User: The target is the phosphocarrier protein HPr from Adhaeretor mobilis, and the binder is a 94-residue minibinder.

Target: MNEPVQRTVVVTNPQGIHLRPAEQIARLAEQFESEITISHETFSVDAKSIIHVMTLAAREGVKLTLSARGPDAQEAVDALVQLVESDFVDDKSKTESMKQ

Starting design: SVAEALRRLAEFLDFLRDQVESYEGFSPEMKAALVEAIDAMLGGELPAPDALAPAEQDGDADPETIRLARRFFRELRDVYREVYRRNGLRPRVQ

Where does the binder sit?

Expert: On a mostly helical surface, where the target's hydrophobic L19, I50, I51 and M54 lie among polar and charged residues such as R20, E23, E30, S49 and T55. The binder faces it mainly with helices 1 and 4. All structures and binding outcomes here are computed predictions, not assay measurements.

User: How would L16I, F72I, E75R and V79L change the binder's engagement with the target?

Expert: They greatly weaken predicted engagement. Originally, binder L16, F72 and V79 cover target L19, I51 and M54 between them, while binder E75 hydrogen-bonds to target S49 and the backbone of I50 and I51. Arginine probably cannot replace that hydrogen-bond acceptor, but this candidate has no reliable placement, so the cause is uncertain.

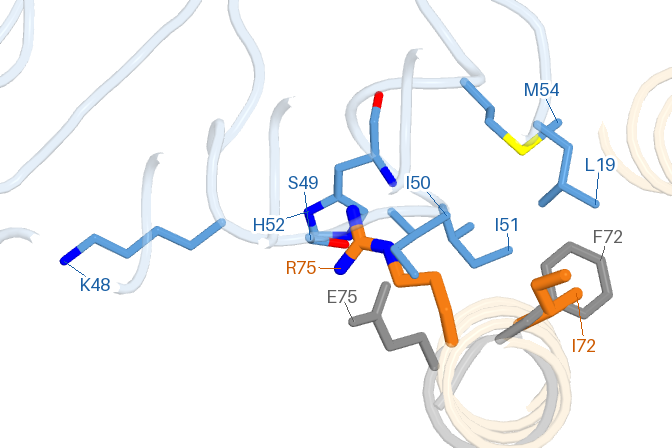
E75R and F72I overlaid on the earlier pose near target L19, S49 and I51, with old side chains gray, new ones orange and target residues blue. Here and below, any dashes link polar atoms that lie close in one sampled model; some don't hold up in repeat predictions, and the text doesn't count them.

User: After Q19P, E64G, R71K and E75M, does binding go down?

Expert: Yes, predicted binding drops sharply, and no dependable bound arrangement emerges. In the starting design, binder Q19 bonds to the backbone of target L19, and binder R71 forms a salt bridge with target E30. Proline and glycine may destabilize their helices, and methionine lacks E75's carboxylate, but no change is isolated.

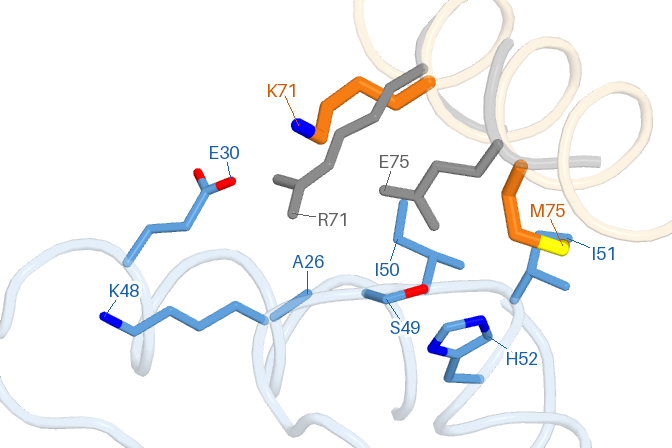
E75M and R71K overlaid on the earlier pose near target E30, K48 and S49.

User: Do F15V, L16R, D62W and L76G strengthen binding?

Expert: No, modelled binding gets far weaker, with the binder's position unresolved. Binder F15 and L16 originally rest against target M54, and binder L76 against target I51, while the binder's loop residue D62 has no lasting contact. Shrinking or charging those hydrophobic side chains plausibly spoils the fit.

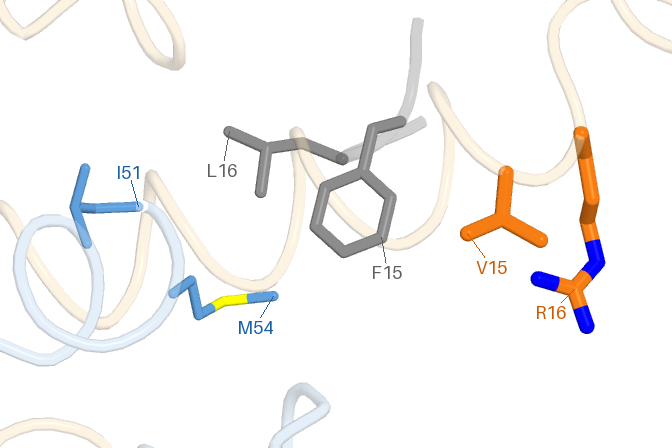
L16R and F15V overlaid on the earlier pose near target I51 and M54.

User: How's binding affected by Q19N, E64I, R71L and E75D?

Expert: Very negatively, the prediction says. Binder D75 still bonds to target S49 but loses the backbone bonds to I50 and I51, perhaps because it is shorter. Binder N19 loses its backbone bond too, L71 gives up the salt bridge to target E30, and binder I64 only grazes the surface.

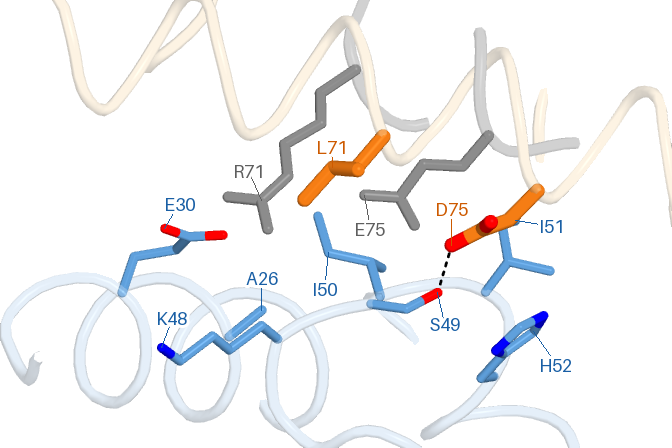
E75D and R71L beside target E30, S49, I50 and I51.

User: Is the effect of V79Y on affinity positive, negative, or null?

Expert: Positive, as computed. On binder helix 4, valine touches only target I51, whereas tyrosine also reaches H52 and T55. The larger ring probably helps by burying more of that target helix. V79Y is carried forward in the best design so far.

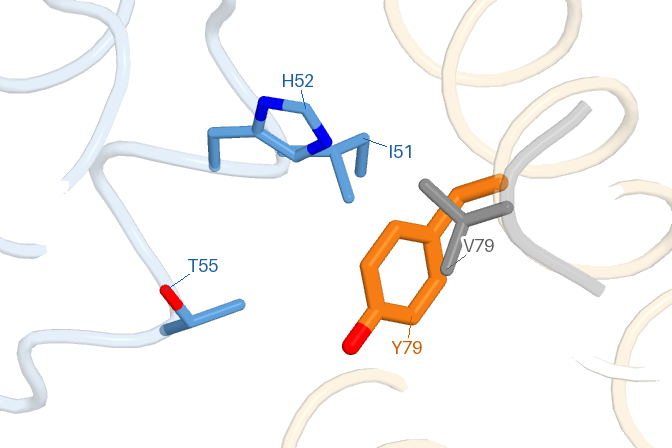
V79Y beside target I51, H52 and T55.

User: How would adding F12W, L16M, R71W and F72L change engagement?

Expert: Predicted engagement becomes much weaker, without a trustworthy pose. Beforehand, binder F12 spans target I51, M54 and T55, and binder F72 meets target L19 and I51. The tryptophans may crowd the interface, and R71W removes the charge paired with target E30, though their separate effects are unknown.

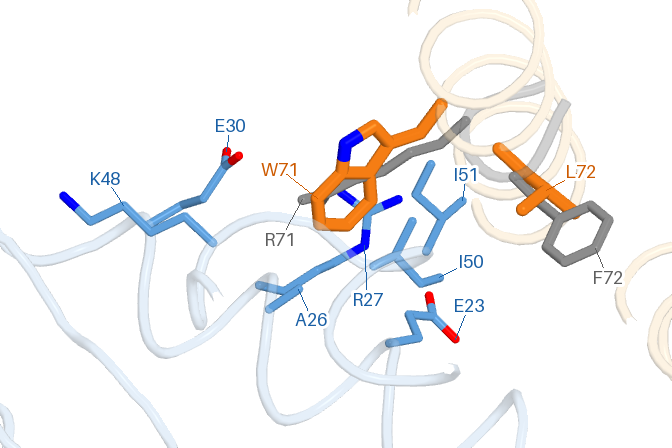
R71W and F72L near target E30, I50 and I51.

User: With I66V, does binding go down?

Expert: No, it is expected to stay about level. Neither side chain at this helix 4 position makes sustained contact with the target, so losing a methyl group seems to matter little. The binder keeps I66.

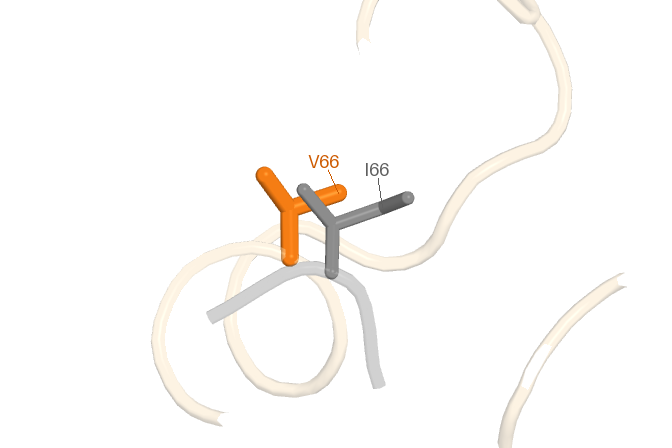
I66V, with no target residue close enough to draw.

User: Does F15Y strengthen binding?

Expert: No, predicted binding stays about the same. Either ring on binder helix 1 lies against target M54, and the added hydroxyl gains no hydrogen bond to the target. Binder F15 stays.

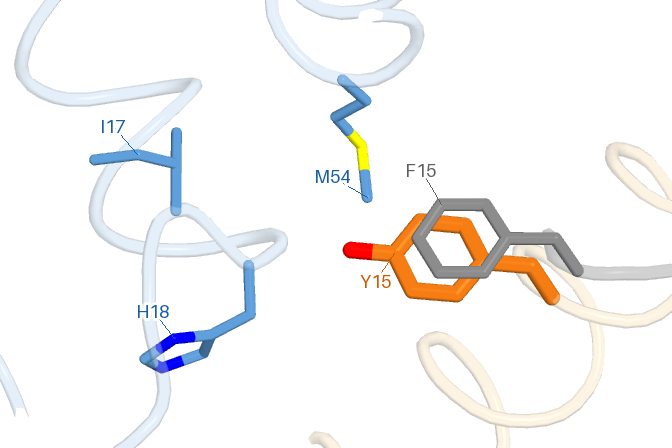
F15Y near target I17, H18 and M54.

User: How's binding affected by L16M, Y23Q, E75G and Y79K?

Expert: Negatively, by a large computed margin. Binder G75 loses all of the glutamate's hydrogen bonds to the target. Replacing the two binder tyrosines leaves only glancing contact around target L19, R20 and H52. There are gains, including binder M16 reaching target I51 and binder R71 pairing with target E23, but they apparently cannot compensate.

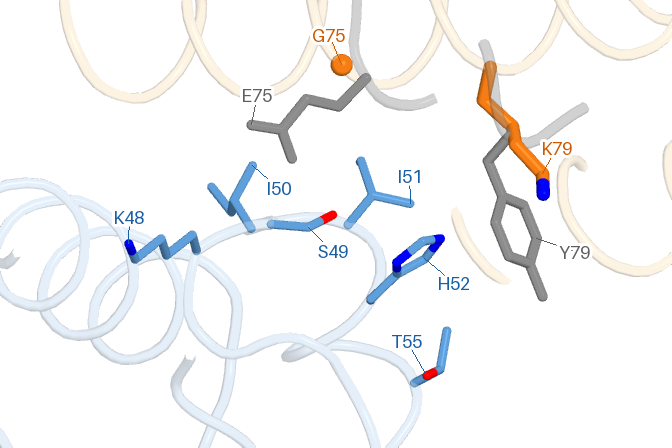
E75G and Y79K near target S49, I51, H52 and T55.

User: Is R71N positive, negative, or null for affinity?

Expert: Negative, in the prediction. Binder R71 pairs with target E30, bonds to the backbone of target K48 and lies against I50. Asparagine merely brushes that isoleucine. This lone change suggests that the position needs reach, positive charge or both.

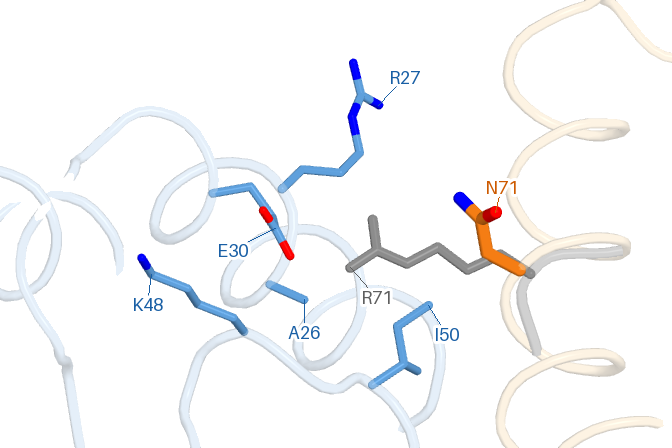
R71N near target E30, K48 and I50.

User: How would Q19E, E21Q, Q57R and R71K change engagement?

Expert: They strengthen modelled engagement. In the best design so far, binder Q19 simply rests against target H18 and M54. Glutamate adds hydrogen bonds to target H18 and the L19 backbone, which suits a good acceptor. Binder K71, still long and positive, preserves arginine's contacts, while Q21 and R57 make no stable ones. All four changes carry forward, and none can be credited alone.

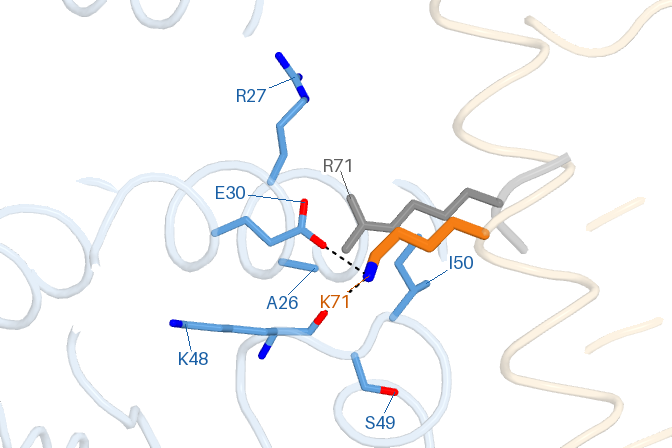
R71K beside target E30, K48 and I50.

User: After E11A, does binding fall?

Expert: No, the prediction is roughly level. This position on binder helix 1 has no persistent target partner before or after, so its charge appears dispensable. The change is not kept.

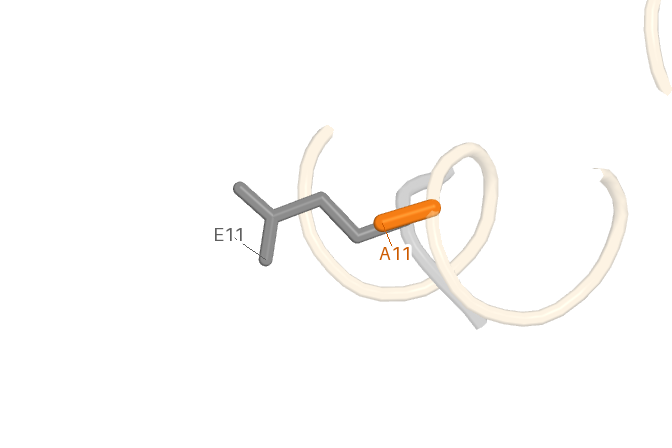
E11A, with no target residue near enough to show.

User: Does M30L strengthen binding?

Expert: No, computed binding is about unchanged. On binder helix 2, neither methionine nor leucine steadily engages the target, which may be why. The binder retains M30.

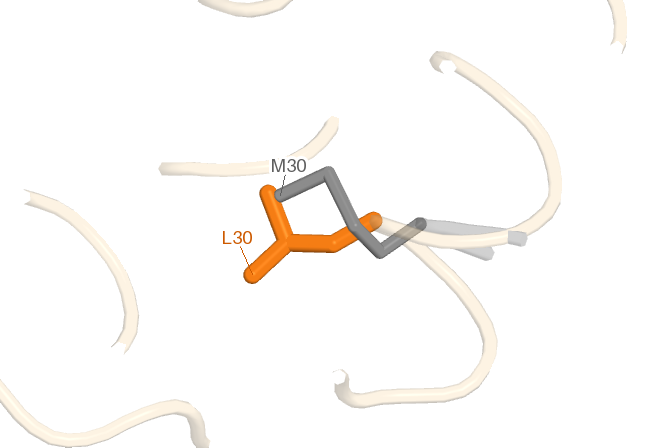
M30L, with no target residue within drawing range.

User: How's binding affected by G43R, E64D, L68V and R81L?

Expert: Positively, as modelled. Binder D64 gains a salt bridge to target R27, although binder R67 now sits near that same positive residue. Binder V68 maintains leucine's contact with target E23, and binder positions 43 and 81 remain off the interface. The new charge pair may contribute, but it is not isolated. All four changes join the best design so far.

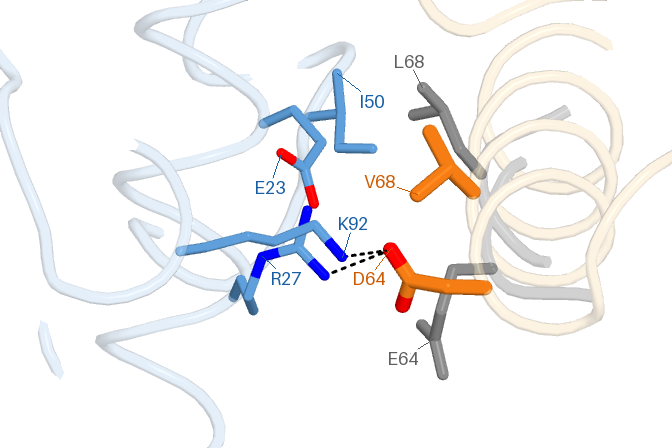
L68V and E64D near target E23, R27 and I50.

User: Is the effect of F12I positive, negative, or null?

Expert: Negative for predicted affinity. The phenylalanine on binder helix 1 covers target I51, M54 and T55, whereas isoleucine only skims T55. Binder Y79 also loses target T55, though binder L16 and F26 pick up contacts. Hydrophobicity alone seems insufficient here, and the ring's shape probably matters.

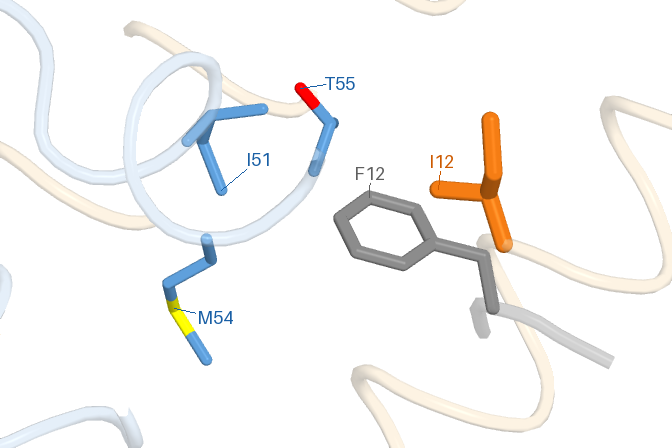
F12I beside target I51, M54 and T55.

User: How would E19D, V20L, Y23F and E75Q change engagement?

Expert: They are expected to weaken it. Binder D19 keeps its hydrogen bonds, and L20 and F23 add packing. However, binder Q75 loses the bonds to target S49 and the I51 backbone, retaining the one to I50. The salt bridge from binder D64 to target R27 also disappears. These polar losses may outweigh the extra packing.

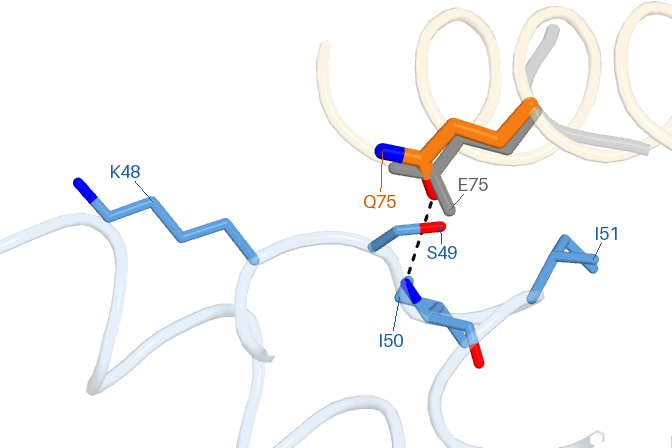
E75Q beside target S49, I50 and I51.

User: Which design comes out best overall?

Expert: The one combining Q19E, E21Q, G43R, Q57R, E64D, L68V, R71K, V79Y and R81L. It is predicted to bind far better than the start, with a confidently modelled interface.

Final design: SVAEALRRLAEFLDFLRDEVQSYEGFSPEMKAALVEAIDAMLRGELPAPDALAPAERDGDADPDTIRVARKFFRELRDYYLEVYRRNGLRPRVQ

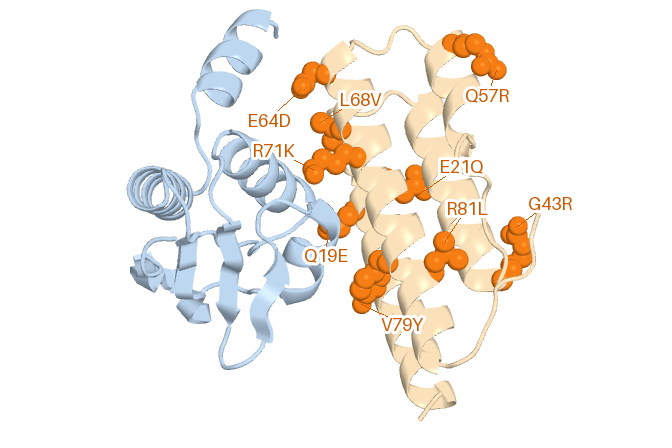
The final complex, with the target pale blue, the binder pale orange and side chains that differ from the start as orange spheres.

User: What does this target want from a binder?

Expert: The predictions favor hydrophobic cover over target L19, I51, M54 and T55, supplied by binder F12, F15, L16, Y23, F72, L76 and Y79. Single changes support phenylalanine over isoleucine at 12 and tyrosine over valine at 79, while 15 accepts either ring.

Around that patch, they favor a long, positive side chain at binder 71, facing target E30 and the K48 backbone. Grouped changes more tentatively support binder E75 against target S49 and the adjoining backbone, binder E19 against target H18 and L19, and binder D64 against target R27.

They argue against giving up the ring at binder 12 or making 71 short and neutral. Replacing binder E75 also looks worth avoiding: every candidate that does so fares worse in the predictions, though always alongside other changes.